# Side-chain requirements of a minibinder against a carboxymuconolactone decarboxylase-like protein

The target was a carboxymuconolactone decarboxylase-like domain-containing protein from Bacillaceae: MKEAKDQGWALVAKLMKEEENLAVESGENGYTGLNGKFLTLLSIAVFVTNGDERALRQQFEAALLSGISVQEMMEAIQHCALLNGFPPSLKAMSLLKEVVDDQ

The starting design was a 71-residue minibinder: MKLEEIVKKEIRKNVKNPRNKRMAFKMLSVLKENVEKSDLSEEEKEILFEEGVKMLKEFVKIHQEIEELIQ

Here is the predicted structure of the unmutated complex.
């Protein structure tokens, strides 16, 4: 009985490790419903909202290298403006312009 | 609001891309709703709306500038 229960937990651990391997291959943290693109856009929204300009600039640069479009990033910032108001989103748009202009 | 109608006319005239026009109208609508829902005096609401319109215009301007850079 204890051995069967331990084997059940071992099976669960194996399945969880298989999910981790899929996440590593895709560049995600083991999520099943979120991929790298959505996590990047989510991170952009967080950094816009909390005003972390250094992290936001780094995220824009990383997003461009990974193939996320400037249009998608502008739409994420636009949505933040609808939810948070203009001041943080204006700063985010100015930073995005600087990043795009530097490329 | 009287300023709202002026801004709508400016959007129709000056924002040519239909996608950007829809964005600008949506942002104006949300701004208006948020100001109207606020627990502020009518004078304070007018000031807040005027400031919001300035920021909306700047947002659309930067958005269009980025679009020009990536063409």
């Amino acid at each position: 009985m204890k051995e069967a229960k331990d084997q059940g937990w071992a099976l669960v651990a194996k399945l969880m490790k298989e999910e981790e391997n899929l996440a590593v291959e895709s560049g995600e943290n083991g999520y099943t419903g979120l991929n790298g693109k959505f996590l990047t856009l989510l991170s952009i929204a967080v950094f816009v909202t909390n005003g972390d300009e250094r992290a936001l600039r780094q995220q824009f640069e990383a997003a461009l290298l990974s193939g996320i479009s400037v249009q998608e990033m502008m739409e994420a910032i636009q949505h933040c403006a609808l939810l948070n108001g203009f001041p943080p989103s204006l700063k985010a748009m100015s930073l995005l312009k600087e990043v795009v202009d530097d490329q | 609001m009287k300023l709202e109608e002026i801004v709508k006319k400016e959007i129709r005239k000056n924002v040519k891309n239909p996608r950007n026009k829809r964005m600008a109208f949506k942002m104006l609508s949300v701004l208006k709703e948020n100001v109207e829902k606020s627990d502020l005096s009518e004078e304070e609401k007018e000031i807040l709306f005027e400031e919001g319109v300035k920021m909306l215009k700047e947002f659309v301007k930067i958005h269009q500038e980025i679009e020009e850079l990536i063409q």

The site was a helical surface of the target, where hydrophobic Met74, Leu82, Phe86, Leu90 and Met93 lay alongside polar Gln78 and Lys97. The binder's second helix lay against target Gln78, Leu82 and Phe86, while its third ran from Phe86 towards Val70 and Val100. All structures and outcomes described here were computed, not measured. Each mutant was made from, and compared with, the best design so far, termed the incumbent.

## 1. Isoleucine in place of Phe59

Binder Phe59, in the third helix, touched target Ile77, Gln78, Phe86, Ser89, Leu90 and Met93. The predicted effect of isoleucine was stronger binding, and this mutant became the incumbent. Ile59 gave up Ile77 and Met93, but binder Met23 reached target Leu82, binder Leu31 reached Phe86, and binder His63 hydrogen-bonded to Gln78. The smaller side chain may have let both helices settle better.

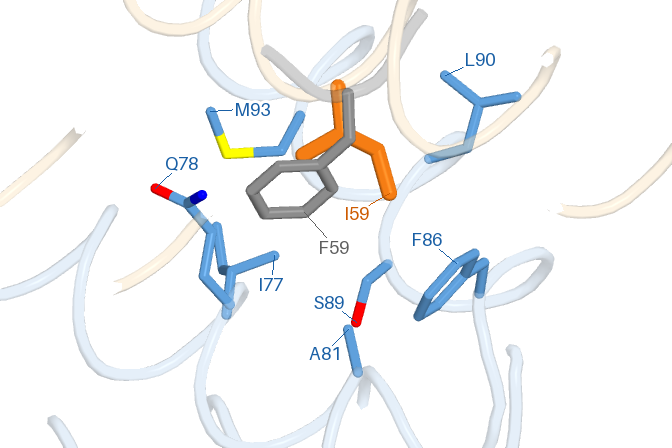
Isoleucine (orange) in place of Phe59 (gray), with target residues including Gln78, Phe86 and Leu90 in blue. In every panel, a dashed line is a polar contact in that particular model; a bond that most other predictions lack is treated as absent in the text.

## 2. Tyrosine in place of His63

Besides bonding to target Gln78, binder His63 rested against Met74 and Met93. With tyrosine, modelled recognition of the target was poorer. Tyr63 kept the hydrogen bond but left Met74, and binder Ile59 lost Gln78 and Ser89, suggesting that the larger ring disturbed nearby packing.

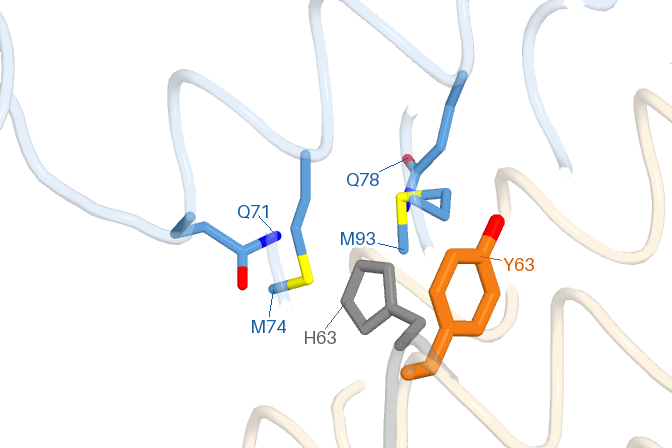
Tyrosine in place of His63, beside target Met74, Gln78 and Met93.

## 3. Isoleucine in place of Gly52

Binder Gly52, in the third helix, only grazed target Phe86. The isoleucine mutant showed greatly reduced predicted binding. No reliable bound arrangement emerged, possibly because a branched side chain could not fit where glycine had none.

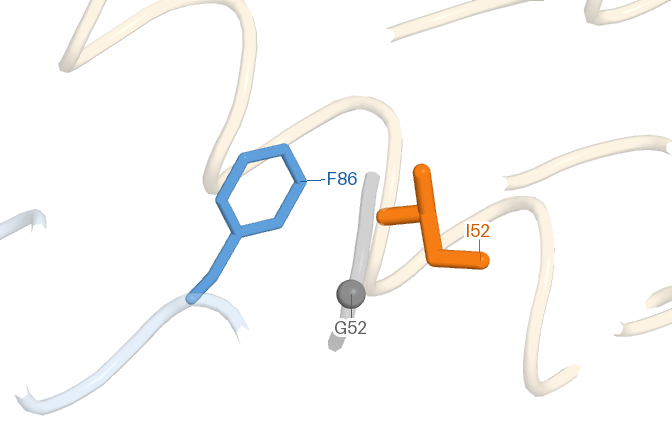
Isoleucine in place of Gly52, near target Phe86.

## 4. Glutamine in place of Met23

Binder Met23, in the second helix, lay against target Gln78 and Leu82. When glutamine was introduced, binding was predicted to weaken. Gln23 scarcely reached either residue; although similar in length, its polar amide probably replaced methionine's hydrophobic end poorly.

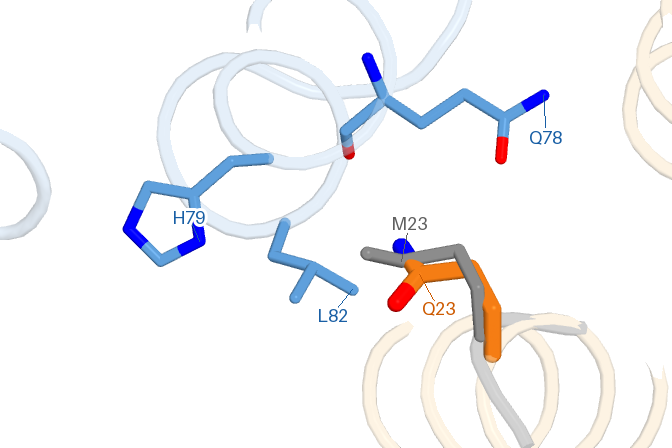
Glutamine in place of Met23, with target Gln78, His79 and Leu82.

## 5. Leucine in place of Phe25 and valine in place of Ile66

Binder Phe25, in the second helix, had no consistent target contact; Ile66, in the third, touched target Met74, Leu96 and Lys97. The mutant was predicted to bind better, and both substitutions were carried forward. Leu25 stayed off the interface, while Val66 retained Met74 and Lys97 only. The contacts did not explain the gain, and neither substitution could be credited alone.

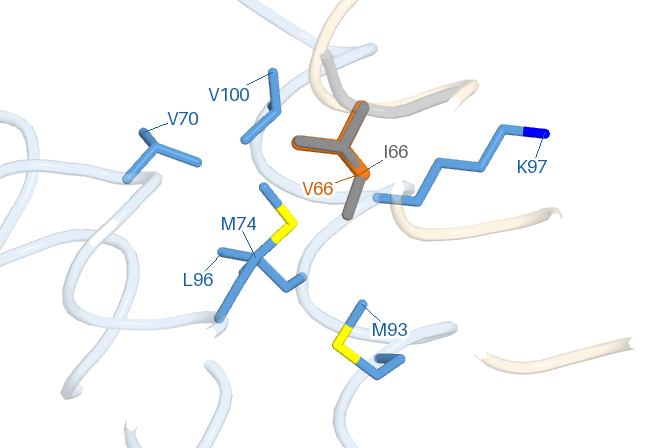
Valine in place of Ile66, near target Met74, Leu96 and Lys97.

## 6. Tyrosine in place of Glu58

Binder Glu58, in the third helix, leaned on target Leu90. The tyrosine mutant was expected to bind far more weakly than the incumbent. Tyr58 still met Leu90, but the salt bridge between binder Glu65 and target Lys97 disappeared. Added bulk or lost charge may have had effects further along the helix.

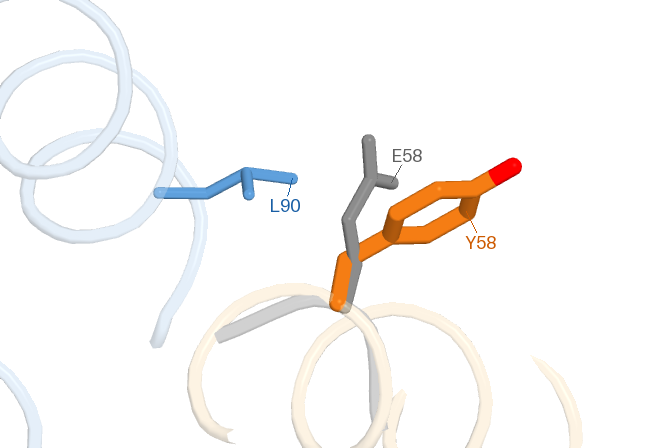
Tyrosine in place of Glu58, beside target Leu90.

## 7. Tryptophan in place of Val30

Binder Val30, in the second helix, contacted target Leu82. The computed effect of tryptophan was much weaker binding. Trp30 hydrogen-bonded to the Leu82 backbone and additionally reached target Gly85 and Phe86, but accommodating the indole presumably cost more than these contacts returned.

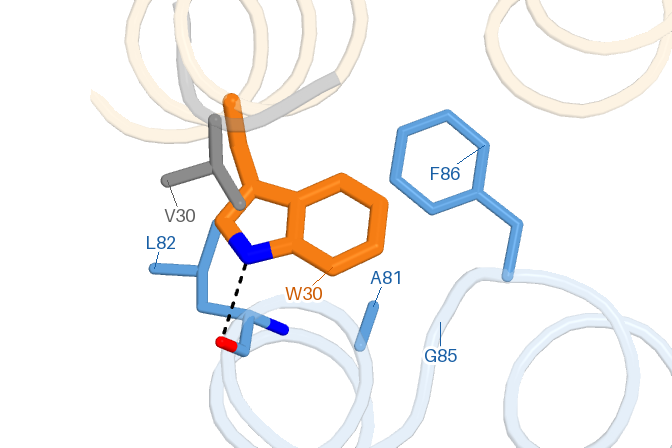
Tryptophan in place of Val30, with target Leu82, Gly85 and Phe86.

## 8. Alanine in place of Ile62

Binder Ile62, in the third helix, sat against target Met93, Ser94 and Lys97. In the alanine mutant, predicted recognition was far poorer. Ala62 retained only Met93, so a methyl group was probably too small to cover this patch.

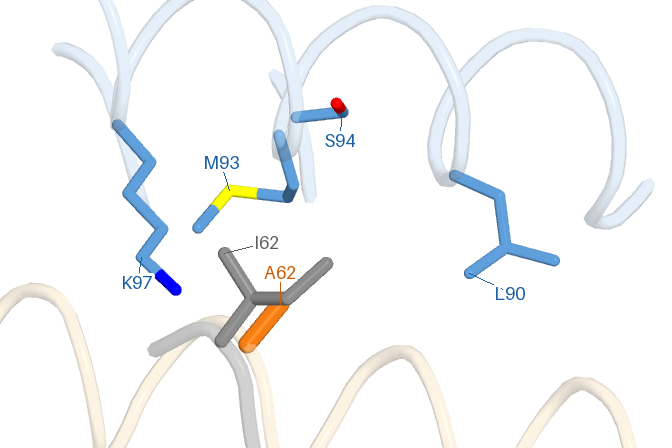
Alanine in place of Ile62, facing target Met93, Ser94 and Lys97.

## 9. Glutamine in place of His63

Binder His63 touched target Met74 and Met93 and bonded to Gln78. The glutamine mutant showed essentially unchanged predicted binding, and histidine was retained. Gln63 preserved all these interactions, suggesting that a similarly sized polar side chain could serve instead.

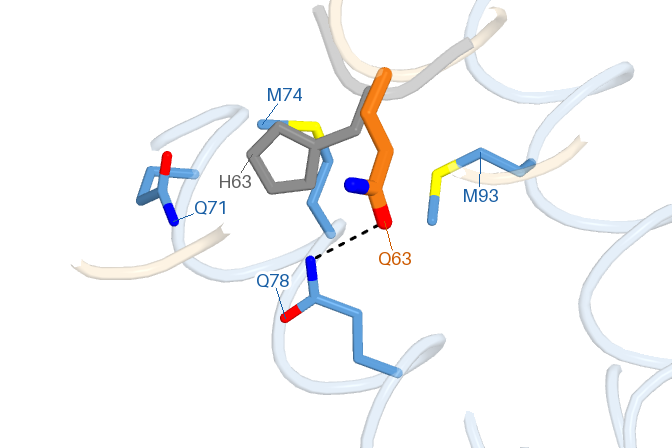
Glutamine in place of His63, among target Met74, Gln78 and Met93.

## 10. Glutamate in place of Met23 and methionine in place of His63

Both binder residues met target Gln78, with Met23 also touching Leu82, and His63 touching Met74 and Met93. With both substitutions introduced, modelled binding weakened sharply. The binder shifted: Glu23 lost Leu82, Met63 lost Met74 and the Gln78 hydrogen bond, and the salt bridge from binder Glu65 broke. Either charge at a hydrophobic contact or the missing hydrogen bond could have contributed.

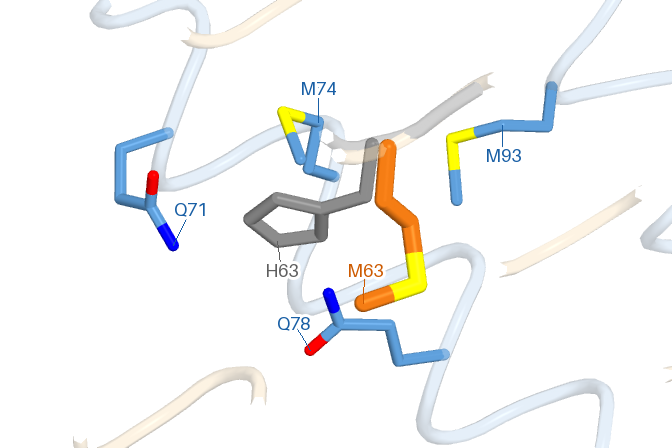
Methionine in place of His63, with target Met74, Gln78 and Met93.

## 11. Tyrosine in place of Ile59

Binder Ile59 contacted target Gln78, Phe86 and Leu90. The tyrosine mutant was predicted to bind much worse. Tyr59 hydrogen-bonded to the Gln78 backbone, but binder Met23, Lys26 and Met27 all lost target Leu82. The ring may have pushed the second helix away, consistent with isoleucine's earlier advantage over phenylalanine.

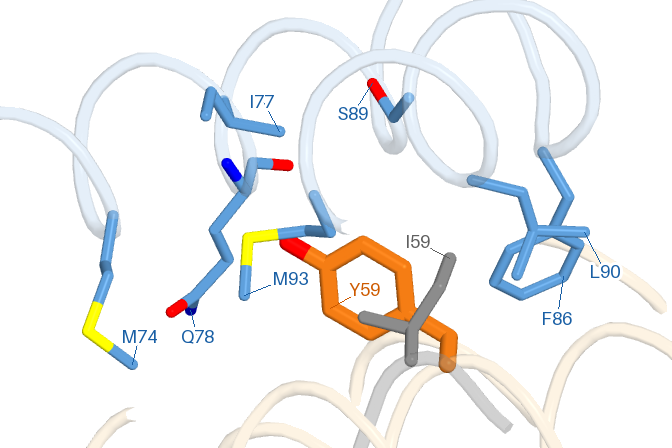
Tyrosine in place of Ile59, among target Gln78, Phe86, Leu90 and Met93.

## 12. Tyrosine in place of His63 and isoleucine in place of Val66

Binder His63 engaged target Met74, Gln78 and Met93, while binder Val66 touched Met74 and Lys97. This mutant was expected to bind more weakly than the incumbent. Ile66 regained target Leu96, and Tyr63 hydrogen-bonded to target Gln71 instead of Gln78. The decline resembled that with tyrosine alone, although the two effects were not separated.

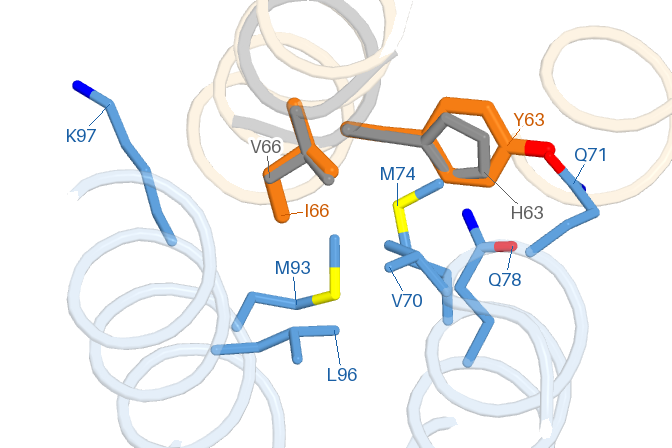
Tyrosine in place of His63 and isoleucine in place of Val66, near target Gln71, Met74, Gln78 and Leu96.

## 13. Isoleucine in place of Gly52

Binder Gly52, in glancing contact with target Phe86, was replaced again, now alongside Leu25 and Val66. The predicted effect was far weaker binding. Once more the binder could not be placed with confidence, supporting the inference that space here was limited.

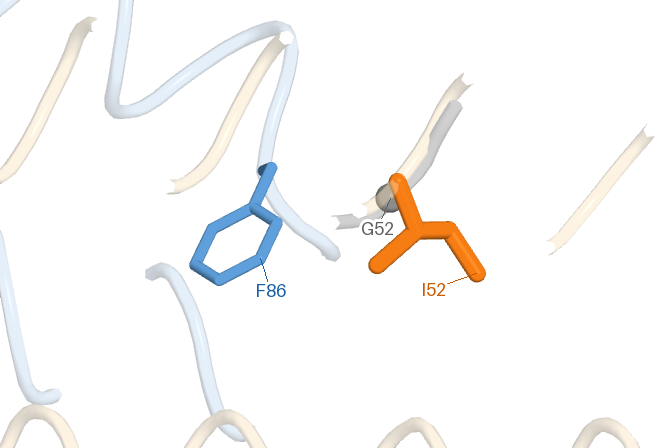
Isoleucine in place of Gly52, beside target Phe86.

## 14. Leucine in place of Met23 and phenylalanine in place of Leu69

Binder Met23 touched target Gln78 and Leu82, while Leu69, near the third helix's end, touched target Val100 and Asp101. Modelled recognition was much poorer in this mutant. Both replacements kept their partners, although binder Glu65 lost its salt bridge. The contacts did not reveal which substitution was responsible.

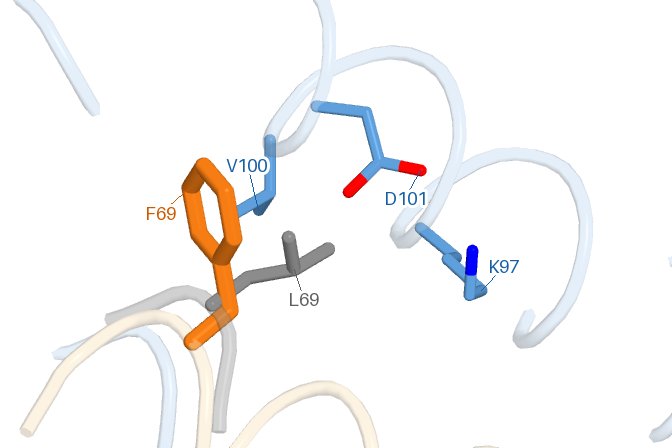
Phenylalanine in place of Leu69, with target Lys97, Val100 and Asp101.

## 15. Tyrosine in place of Ile62 and valine in place of Ile70

Binder Ile62 covered target Met93, Ser94 and Lys97, and binder Ile70 met target Val70. The mutant showed greatly reduced computed binding. Those contacts persisted and Tyr62 added target Leu90, but binder Ile59 left Gln78 and the Glu65 salt bridge broke. Crowding by tyrosine was plausible, though valine might also have contributed.

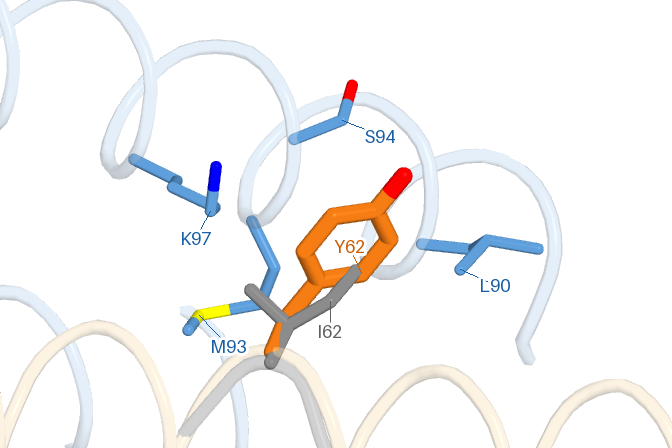
Tyrosine in place of Ile62, facing target Leu90, Met93, Ser94 and Lys97.

## 16. Phenylalanine in place of Asn20

Binder Asn20, in the second helix, made no lasting target contact. When phenylalanine was introduced, predicted binding improved, and the mutant became the incumbent. Phe20 rested on target Gln78, which binder Ile59 no longer touched. The ring probably extended the buried surface at the interface's edge.

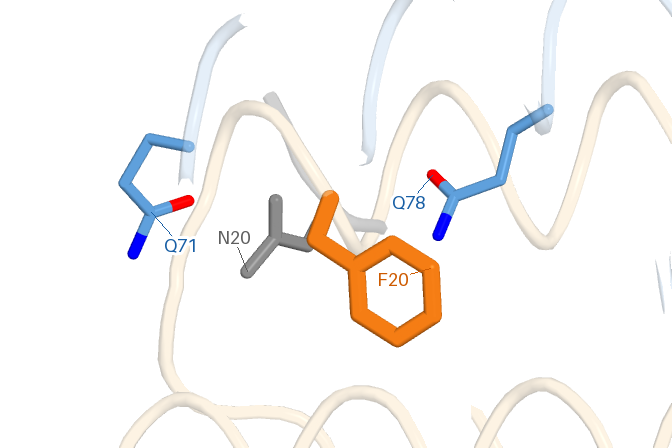
Phenylalanine in place of Asn20, near target Gln71 and Gln78.

## 17. Valine in place of Ile62

Binder Ile62 still spanned target Met93, Ser94 and Lys97. The valine mutant was predicted to bind worse. Val62 lost Ser94, binder Met55 left target Leu90, and binder Glu67 lost its hydrogen bond to target Gln71. Valine apparently underfilled the patch, though less severely than alanine.

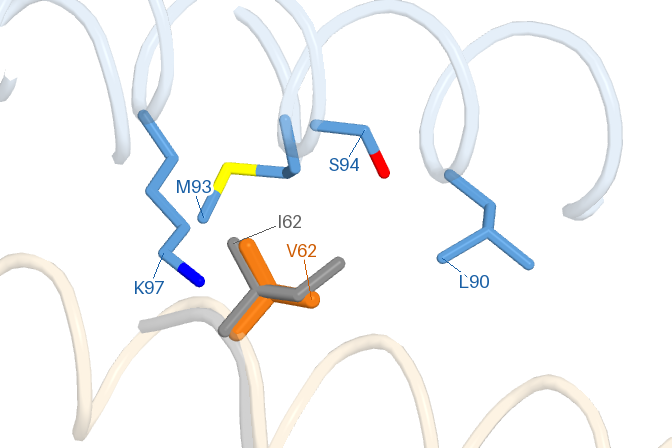
Valine in place of Ile62, with target Met93, Ser94 and Lys97.

## 18. Isoleucine in place of Val30

Binder Val30 rested on target Leu82. The isoleucine mutant was expected to bind on a par with the incumbent, which was retained. Ile30 only brushed Leu82; the position seemed to tolerate a modest enlargement, though not tryptophan's bulk.

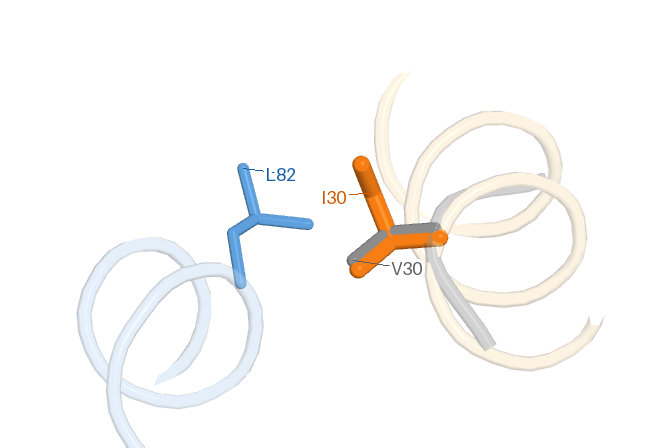
Isoleucine in place of Val30, beside target Leu82.

## The preferred design and its interface

The best design, mutant 16, combined Phe20, Leu25, Ile59 and Val66. Its interface was modelled with confidence, and its predicted binding was far better than that of the start.

Its sequence was: MKLEEIVKKEIRKNVKNPRFKRMALKMLSVLKENVEKSDLSEEEKEILFEEGVKMLKEIVKIHQEVEELIQ

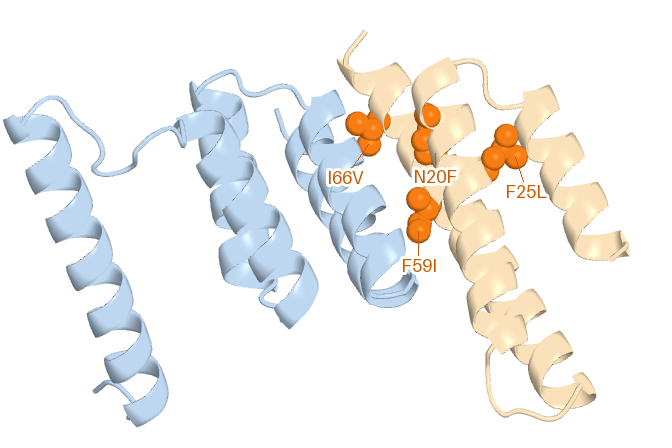
The whole complex, with the target pale blue, the binder pale orange and side chains differing from the start as orange spheres.

The predictions favored a largely hydrophobic interface with closely matched side-chain sizes. Binder Met23, Lys26, Met27 and Val30 covered target Leu82, while binder Met27, Leu31, Met55, Leu56 and Ile59 surrounded target Phe86. Isoleucine was preferred at binder position 59, against Phe86 and Leu90, and at 62, against Met93, Ser94 and Lys97. Methionine suited position 23, valine or isoleucine 30, and glycine 52. Target Gln78 was best served by phenylalanine at 20 and a hydrogen bond from histidine or glutamine at 63, and the salt bridge from binder Glu65 to target Lys97 was missing in several of the poorest mutants.

The predictions disfavored aromatic bulk at 30, 58 and 59, tyrosine at 63, isoleucine at 52, polar glutamine at 23 and shorter side chains at 62. Of the rings introduced, only the one placed at a previously unengaged position improved predicted binding.